Mutations in an antibody Fv modelled against the molybdopterin synthase sulfur carrier subunit

Target sequence: MSGTVNVKILFFAKAREIFGKSVDYLEVETPITHKNLLEIIVNHYSLNQLRNQIILSINQDFLEPGDQILTLKPGDELAVIPPLSGG

Starting Fv: VH: EVQLVESGGGLVQPGRSLRLSCAASGFTSSYSVDHWARQVPGKGLEWVSGIDVILKRIEYADSVKGRFAMSRDNAKNSLYLEMNSLRTEDTALYYCAKFYVTVKDGTEYIGGVWGQGTTVTVSS VL: DIQMTQSPSSLSASVGDRVTITCRASQSVSKELSWYQQKPGKAPKLLINSASTLQSGVPPWFSGSGSGTDFTLTISSLQPEDFATYYCQQYESAPWTFGQGTKVEIK

A model of the two together, with the target as the first chain:
């Protein structure tokens, strides 16, 4: 059964600079693929400069990019981390 | 406690190959950029190569590009450097290092750890 | 490639002295700069990341500052264990270049 949950999103480094704040809360559909979650975040927060470079963690577990399906829960904590090296 | 141990160094002739290994223990972070650096005795540090373990992006210094290949074995938490077509100027002490990220209580922590190095001597 | 130039290349100082080491990047590296300490026969030890954030266990008399192209490592009161060679390294873009090092020697 699909639905939405409210998640906490933390922004670090360049992502924080672009967004202008260090924290926000967002309603996100679940279940959702890692790829689609990343696209929602990039589009919603205007992080296009960082497209394909953002590293996500969920509750402090870092995720490899891909098509894996994520089941988000209310109060989950996402971190948006630009890579240690911009490339 | 995070520890890195390099191995695989030795004396080889120019044009030959060596494979360096770096075994990591005590490591709990899943995001790092792992890298090799080298140092000629009495000289400064030179960055050799790095791999972003999440994005899988690998980069090389121009001096080794096309000759060296870096890889990881995630299951063994091990890092490798295959060094081909070795030259005398590749002679150095080779270090592996991890530059890593931990997020805790809303805060990003960045850490770094280096091994003690393994010596590669390329000589006729 | 981003070139990192340290100054001075070496210096002599006494215990208790304030020591300042600078690092200049050939182009902006924002705050993506680390400082390392290396003692003879030992691996480099990370002291500071992100220009100014001290690593756990690093003595409080070390500090870092700067952003963009100009960075400073300060040792506010040099201790006997602080005689070493210090390196900056940028990690904004590959290759992650090091400065040439600054050797801090006993006077």

The site spans strands bearing Phe12, Ile55 and Ile81, a loop around Phe62, and the C-terminal tail from Pro83 to Gly87. Numbering is sequential along each chain. Binder residues are labelled VH or VL, and unlabelled residues belong to the target. All structures and binding outcomes are computational estimates, and none has been measured. Each variant is built from and compared with the reference, the best design so far, which changes only where stated.

In silico, VH V101W should sharply lower affinity. The valine lies against Phe62 and Leu84, whereas the tryptophan variant cannot be placed reliably. An indole ring is probably too bulky for this space.

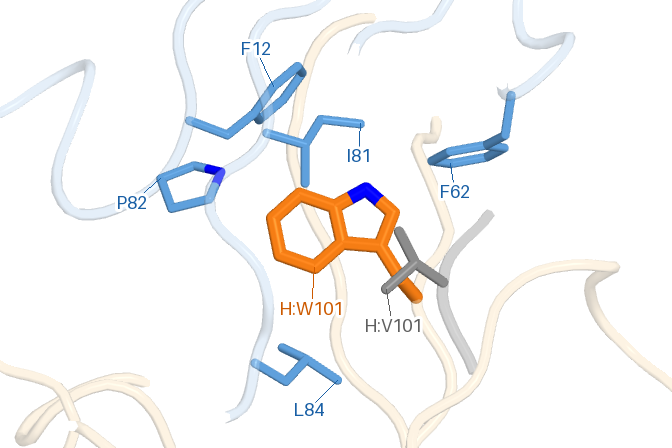
VH V101W beside Phe62, Ile81 and Leu84, with the old side chain gray, the new one orange and target residues blue. Each close-up shows one of several predicted models, with close polar atoms joined by dashes; the text goes by what most predictions agree on, which may be fewer bonds.

If the binder undergoes VH S30A, Y31W and L55F, the complex is predicted to form far less readily. VH Ser30 only grazes Phe62, but VH Tyr31 contacts Ile55, Phe62 and Leu84 and hydrogen-bonds to the Leu84 backbone, while VH Leu55 meets Gln53, Ile55 and Pro83. No dependable pose emerges. The larger rings may crowd this patch, although no single mutation can be blamed.

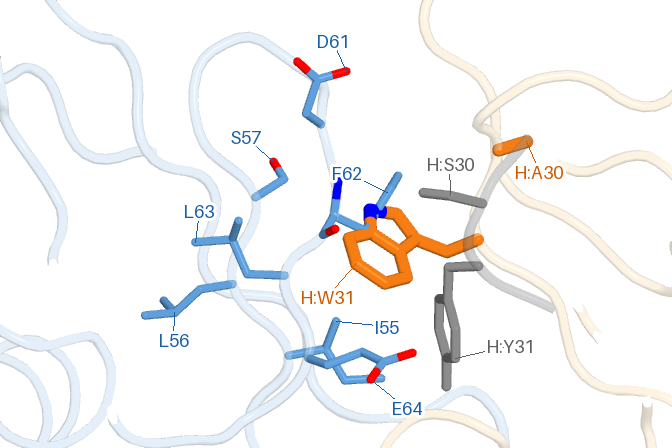
VH Y31W and S30A near Ile55, Asp61 and Phe62, with the variant laid onto the earlier pose.

Binding-wise, the VH K104R variant is predicted to be essentially unchanged. Both positively charged side chains merely brush Gln60, and the loss of packing between VL Trp96 and Leu84 carries no evident cost.

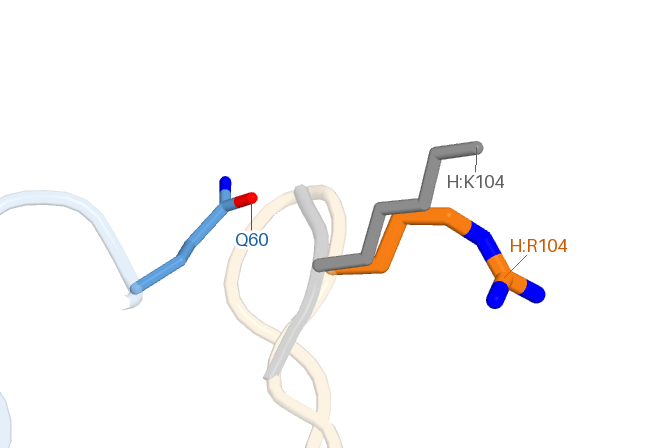
VH K104R beside Gln60.

VH I54V is likely to be highly detrimental to binding. The isoleucine rests on Ile55 and Glu64, and with valine the model finds no convincing arrangement. Only one carbon is removed, so the hydrophobic fit here may be exacting.

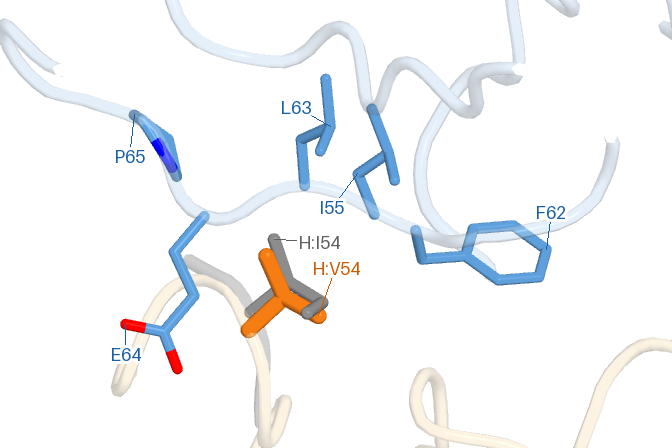
VH I54V near Ile55, Phe62 and Glu64, with the variant laid onto the earlier pose.

In silico, VH V103I should raise affinity. Valine contacts Phe12, while the longer isoleucine also reaches Phe62, plausibly burying more of these aromatic rings. VH Ile54 gains contact with Phe62 too, although VH Leu55 leaves Gln53 and VL Trp96 leaves Leu84. This variant becomes the reference.

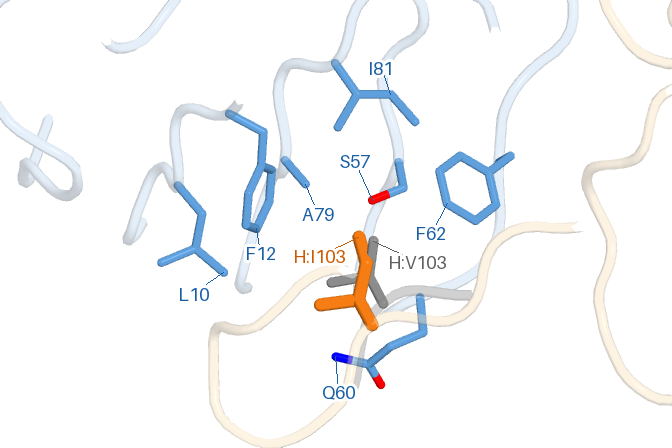
VH V103I among Phe12, Gln60, Phe62 and Ile81.

With VH V101A, the complex is expected to form much less readily. The alanine contacts Phe12 instead of Phe62 and Leu84, and the backbone hydrogen bond between VL Glu92 and Gly86 disappears. The change of partners suggests that, in this background, shortening the side chain lets the Fv shift on the target.

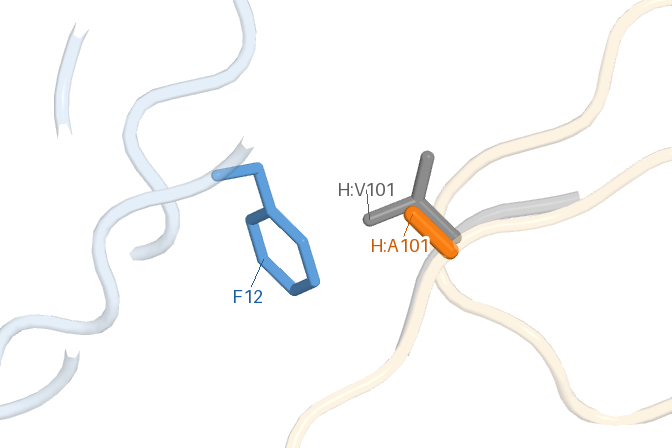
VH V101A near Phe12, with the old binder laid onto the new pose.

Predicted binding is severely impaired in the variant combining VH Y31F, T107E and E108I. Phenylalanine lacks the hydroxyl with which VH Tyr31 presumably bonds to the Leu84 backbone. The other mutations alter a threonine that skims Phe12 and a glutamate that rests on it. The pose becomes uncertain, and the missing hydroxyl is only one possible cause.

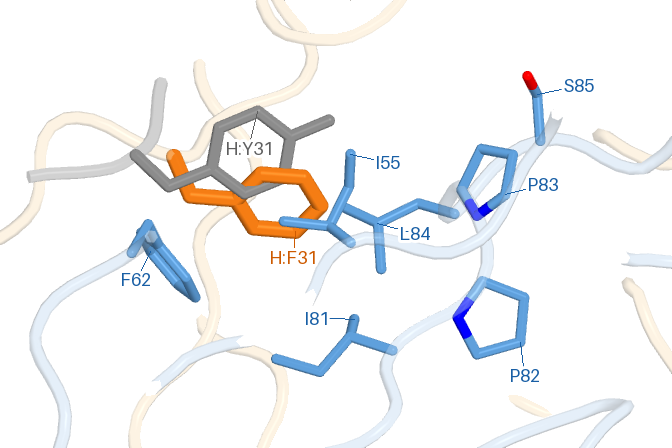
VH Y31F among Ile55, Phe62, Pro83 and Leu84.

VH I103L is likely to be neutral relative to the reference. Leucine keeps Phe12 and Phe62 and adds Gln60 and Ile81, while VH Ile54 loses Leu63. Either isomer seems to cover the aromatic patch adequately, and the extra contacts bring no clear benefit.

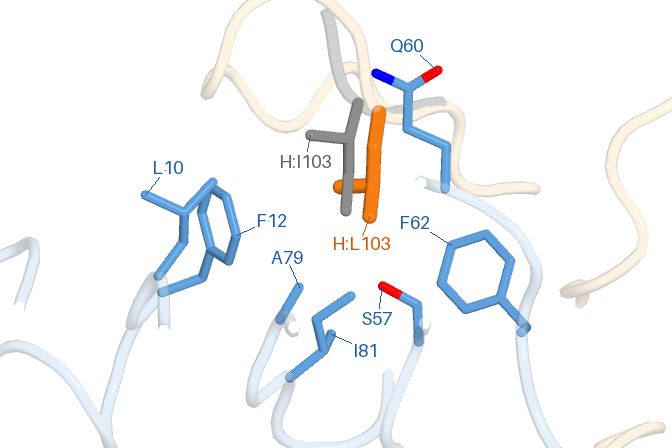
VH I103L among Phe12, Gln60, Phe62 and Ile81.

In silico, VH G106E and E108L together with VL S30Y should raise affinity. Where glycine scarcely reached Leu10 and Phe12, VH Glu106 lies on Leu10 and forms a salt bridge with Lys8, despite the like charge of nearby Glu77. VH Leu108 keeps the Phe12 contact with a nonpolar side chain, plausibly a better match for the ring. VL Tyr30 hydrogen-bonds to Glu17, where serine had no steady partner. Elsewhere, VH Val33 gains Ser85 and VH Val101 gains Ile81, while the bond from VL Glu92 to Gly86 is lost. All three mutations enter the reference.

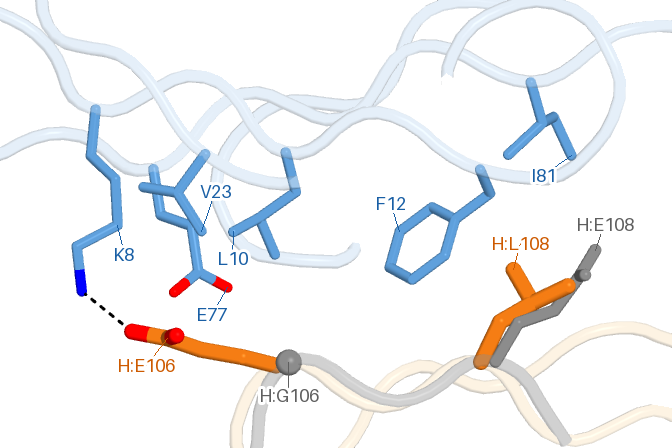
VH G106E and E108L beside Lys8, Leu10, Phe12 and Glu77.

If the binder undergoes VH Y31R, V33K and E106Q, the complex is predicted to form far less readily. Positive charges replace the tyrosine and valine that pack against Leu84, and glutamine cannot maintain the salt bridge to Lys8. No credible pose remains. Burying charge beside a hydrophobic patch is a plausible cause, but the effects are not separated.

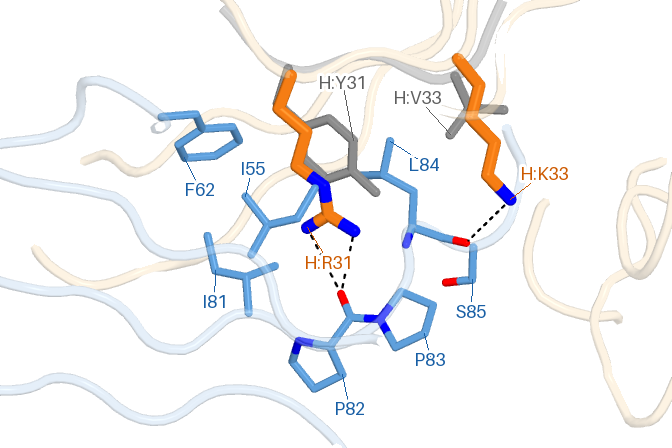
VH Y31R and V33K near Phe62, Leu84 and Ser85.

Binding-wise, the VL Y30S reversion is modelled as about unchanged. The hydrogen bond to Glu17 goes, as do the contacts of VH Val33 and VH Asp52 with Ser85, while VL Glu92 regains Gly86. The earlier gain therefore probably comes from VH G106E, VH E108L or both. The reference keeps the tyrosine.

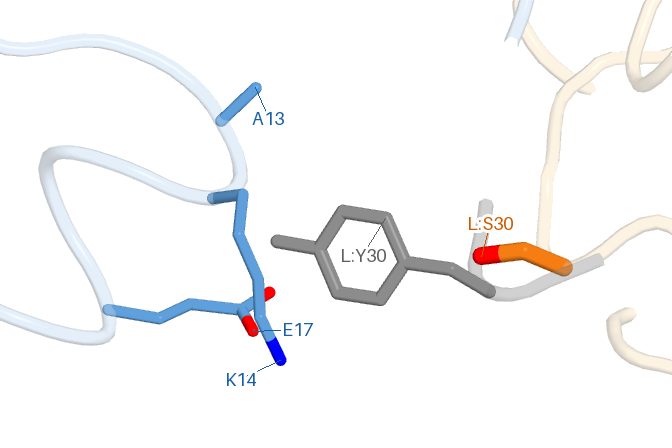
VL Y30S beside Lys14 and Glu17.

The combination of VH I54K, Y100I and E106V is likely to be strongly detrimental to binding. VH Lys54 retains Ile55, Phe62 and Glu64 but loses Leu63, and brings charge to a largely nonpolar surface. VH Ile100 gives up the tyrosine's faint contact with Leu84, and VH Val106 keeps Leu10 without the Lys8 salt bridge. VH Ser30 also loses its hydrogen bonds to Asp61 and the Phe62 backbone. Any of these changes could contribute, and gains at Gln53, Lys14 and Gly86 do not compensate.

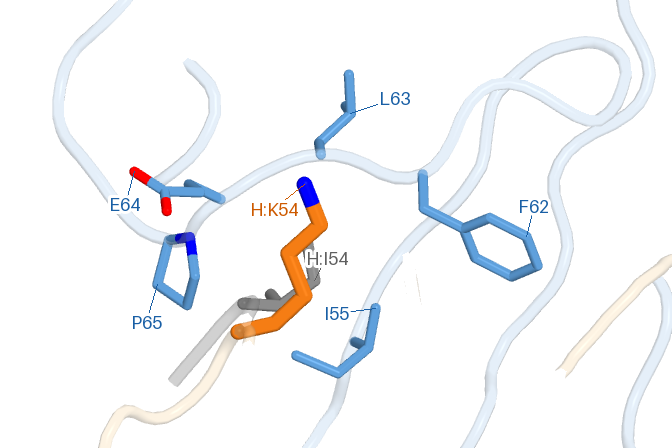
VH I54K among Ile55, Phe62, Leu63 and Glu64.

In silico, VL A94V should not appreciably alter affinity. Neither side chain engages the target consistently, so the added bulk seems to have nothing to act on.

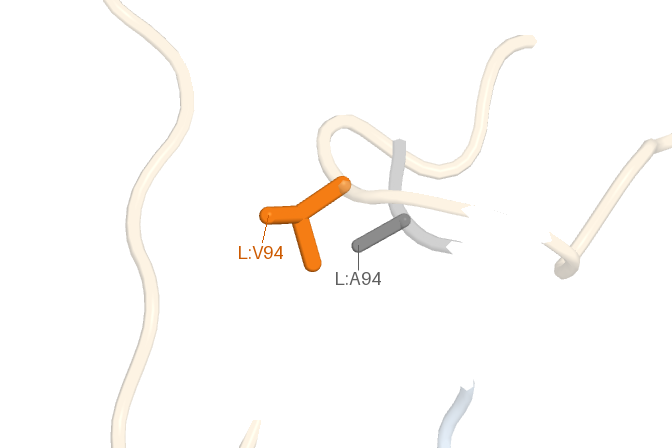
VL A94V, with no target residue close enough to be drawn.

With VL E92D, the complex is expected to form about as readily. Glutamate lightly touches Ser85, Gly86 and Gly87, and the shorter aspartate only Gly86. The hydrogen bonds this position makes in other models use its backbone, which may explain why side-chain length matters little.

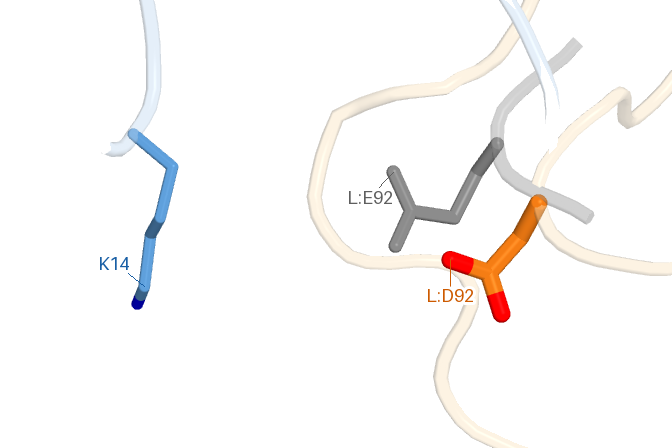
VL E92D near Lys14.

Predicted binding is much the same for VL Y91F. Both rings sit at the margin of Leu84, Ser85 and Gly86, so the hydroxyl appears dispensable. VH Ser30 loses Asp61 and VH Ile103 loses Gln60 without apparent penalty.

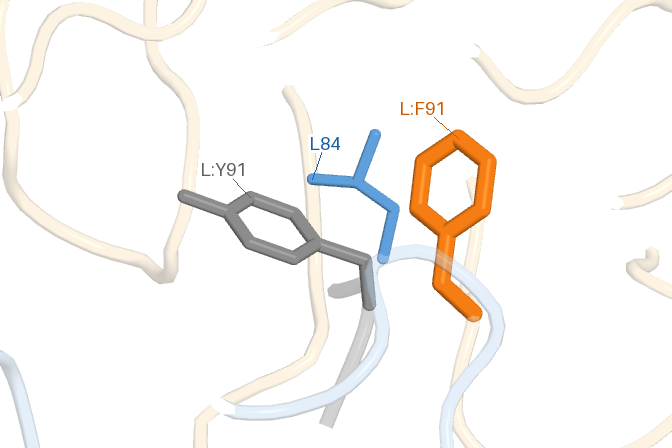
VL Y91F beside Leu84.

VH D52Y, V53L and E106Y together are likely to be very detrimental to binding. They replace the aspartate that hydrogen-bonds to Ser85, enlarge a valine at the edge of Glu64, and remove the charge paired with Lys8. The complex cannot be modelled with confidence, leaving crowding and lost polar contacts as possible causes.

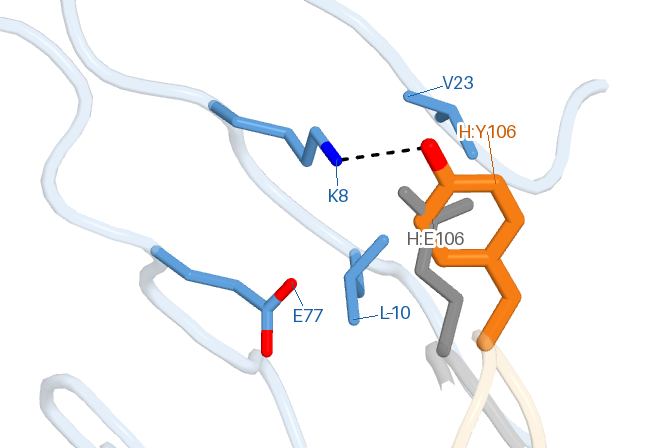
VH E106Y beside Lys8, Leu10 and Glu77.

In silico, VH Y31R alone should greatly lower affinity. Arginine retains Phe62 but loses Ile55, Ile81 and Leu84, including the backbone hydrogen bond. VH Val33 and VH Asp52 also release Ser85, and VH Ser30 releases Asp61. A flexible, charged chain apparently cannot replace a ring that provides both broad packing and a well-placed hydroxyl.

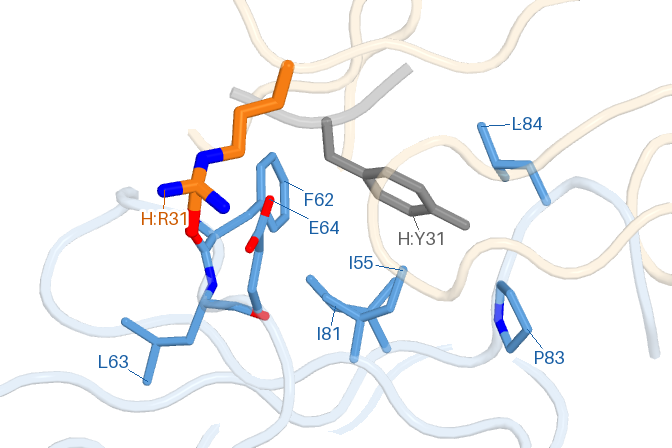
VH Y31R among Ile55, Phe62, Ile81 and Leu84.

If the present reference undergoes VH V101A, the complex is predicted to form more readily. This time the alanine stays against Phe62 and Leu84, giving up only Ile81. VL Tyr30 gains Lys14 and VL Lys31 forms a salt bridge with Glu17, while VH Ser30 loses Asp61, VH Ile54 loses Glu64, and the salt bridge from VH Lys56 to Glu64 breaks. The same mutation fared far worse earlier. The contacts do not settle why, but the mutations acquired since then may hold the Fv in place and let a smaller residue fit. This variant becomes the reference.

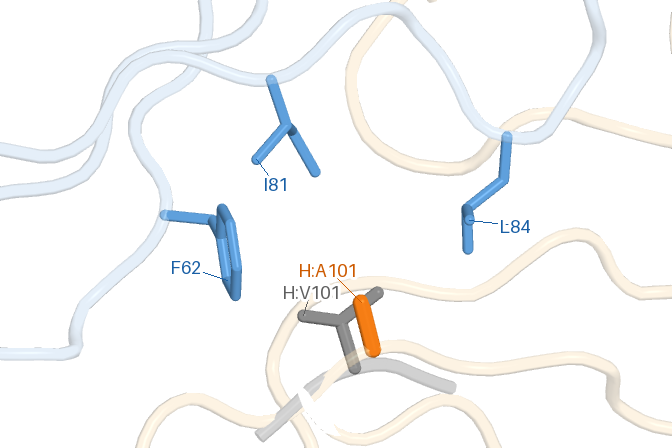
VH V101A beside Phe62, Ile81 and Leu84.

The best design overall carries VH V101A, V103I, G106E and E108L with VL S30Y. Its interface is modelled with confidence, and it is predicted to bind far better than the starting Fv.

Final Fv: VH: EVQLVESGGGLVQPGRSLRLSCAASGFTSSYSVDHWARQVPGKGLEWVSGIDVILKRIEYADSVKGRFAMSRDNAKNSLYLEMNSLRTEDTALYYCAKFYATIKDETLYIGGVWGQGTTVTVSS VL: DIQMTQSPSSLSASVGDRVTITCRASQSVYKELSWYQQKPGKAPKLLINSASTLQSGVPPWFSGSGSGTDFTLTISSLQPEDFATYYCQQYESAPWTFGQGTKVEIK

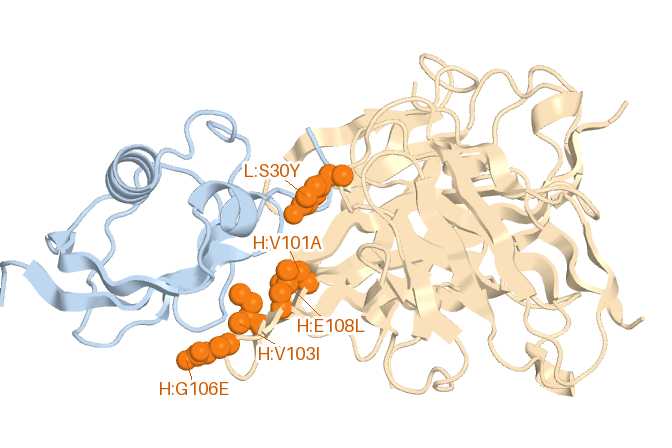
The whole final complex, with the target pale blue, the binder pale orange and side chains that differ from the start as orange spheres.

The predictions favor close hydrophobic coverage of Phe12, Ile55, Phe62, Ile81 and Leu84. They favor tyrosine at VH 31, with its hydrogen bond to the Leu84 backbone, isoleucine at VH 54, and isoleucine or leucine at VH 103. VH 101 suits a small nonpolar residue, with alanine preferred only once the surrounding interface has been extended. Glutamate at VH 106, facing Lys8, and leucine at VH 108, on Phe12, are supported as a pair. VH 104 and VL 30, 91, 92 and 94 tolerate the substitutions tried. The models argue against arginine at VH 31, shortening VH Ile54 and tryptophan at VH 101, and, less directly, against adding charge or bulk elsewhere around the hydrophobic core.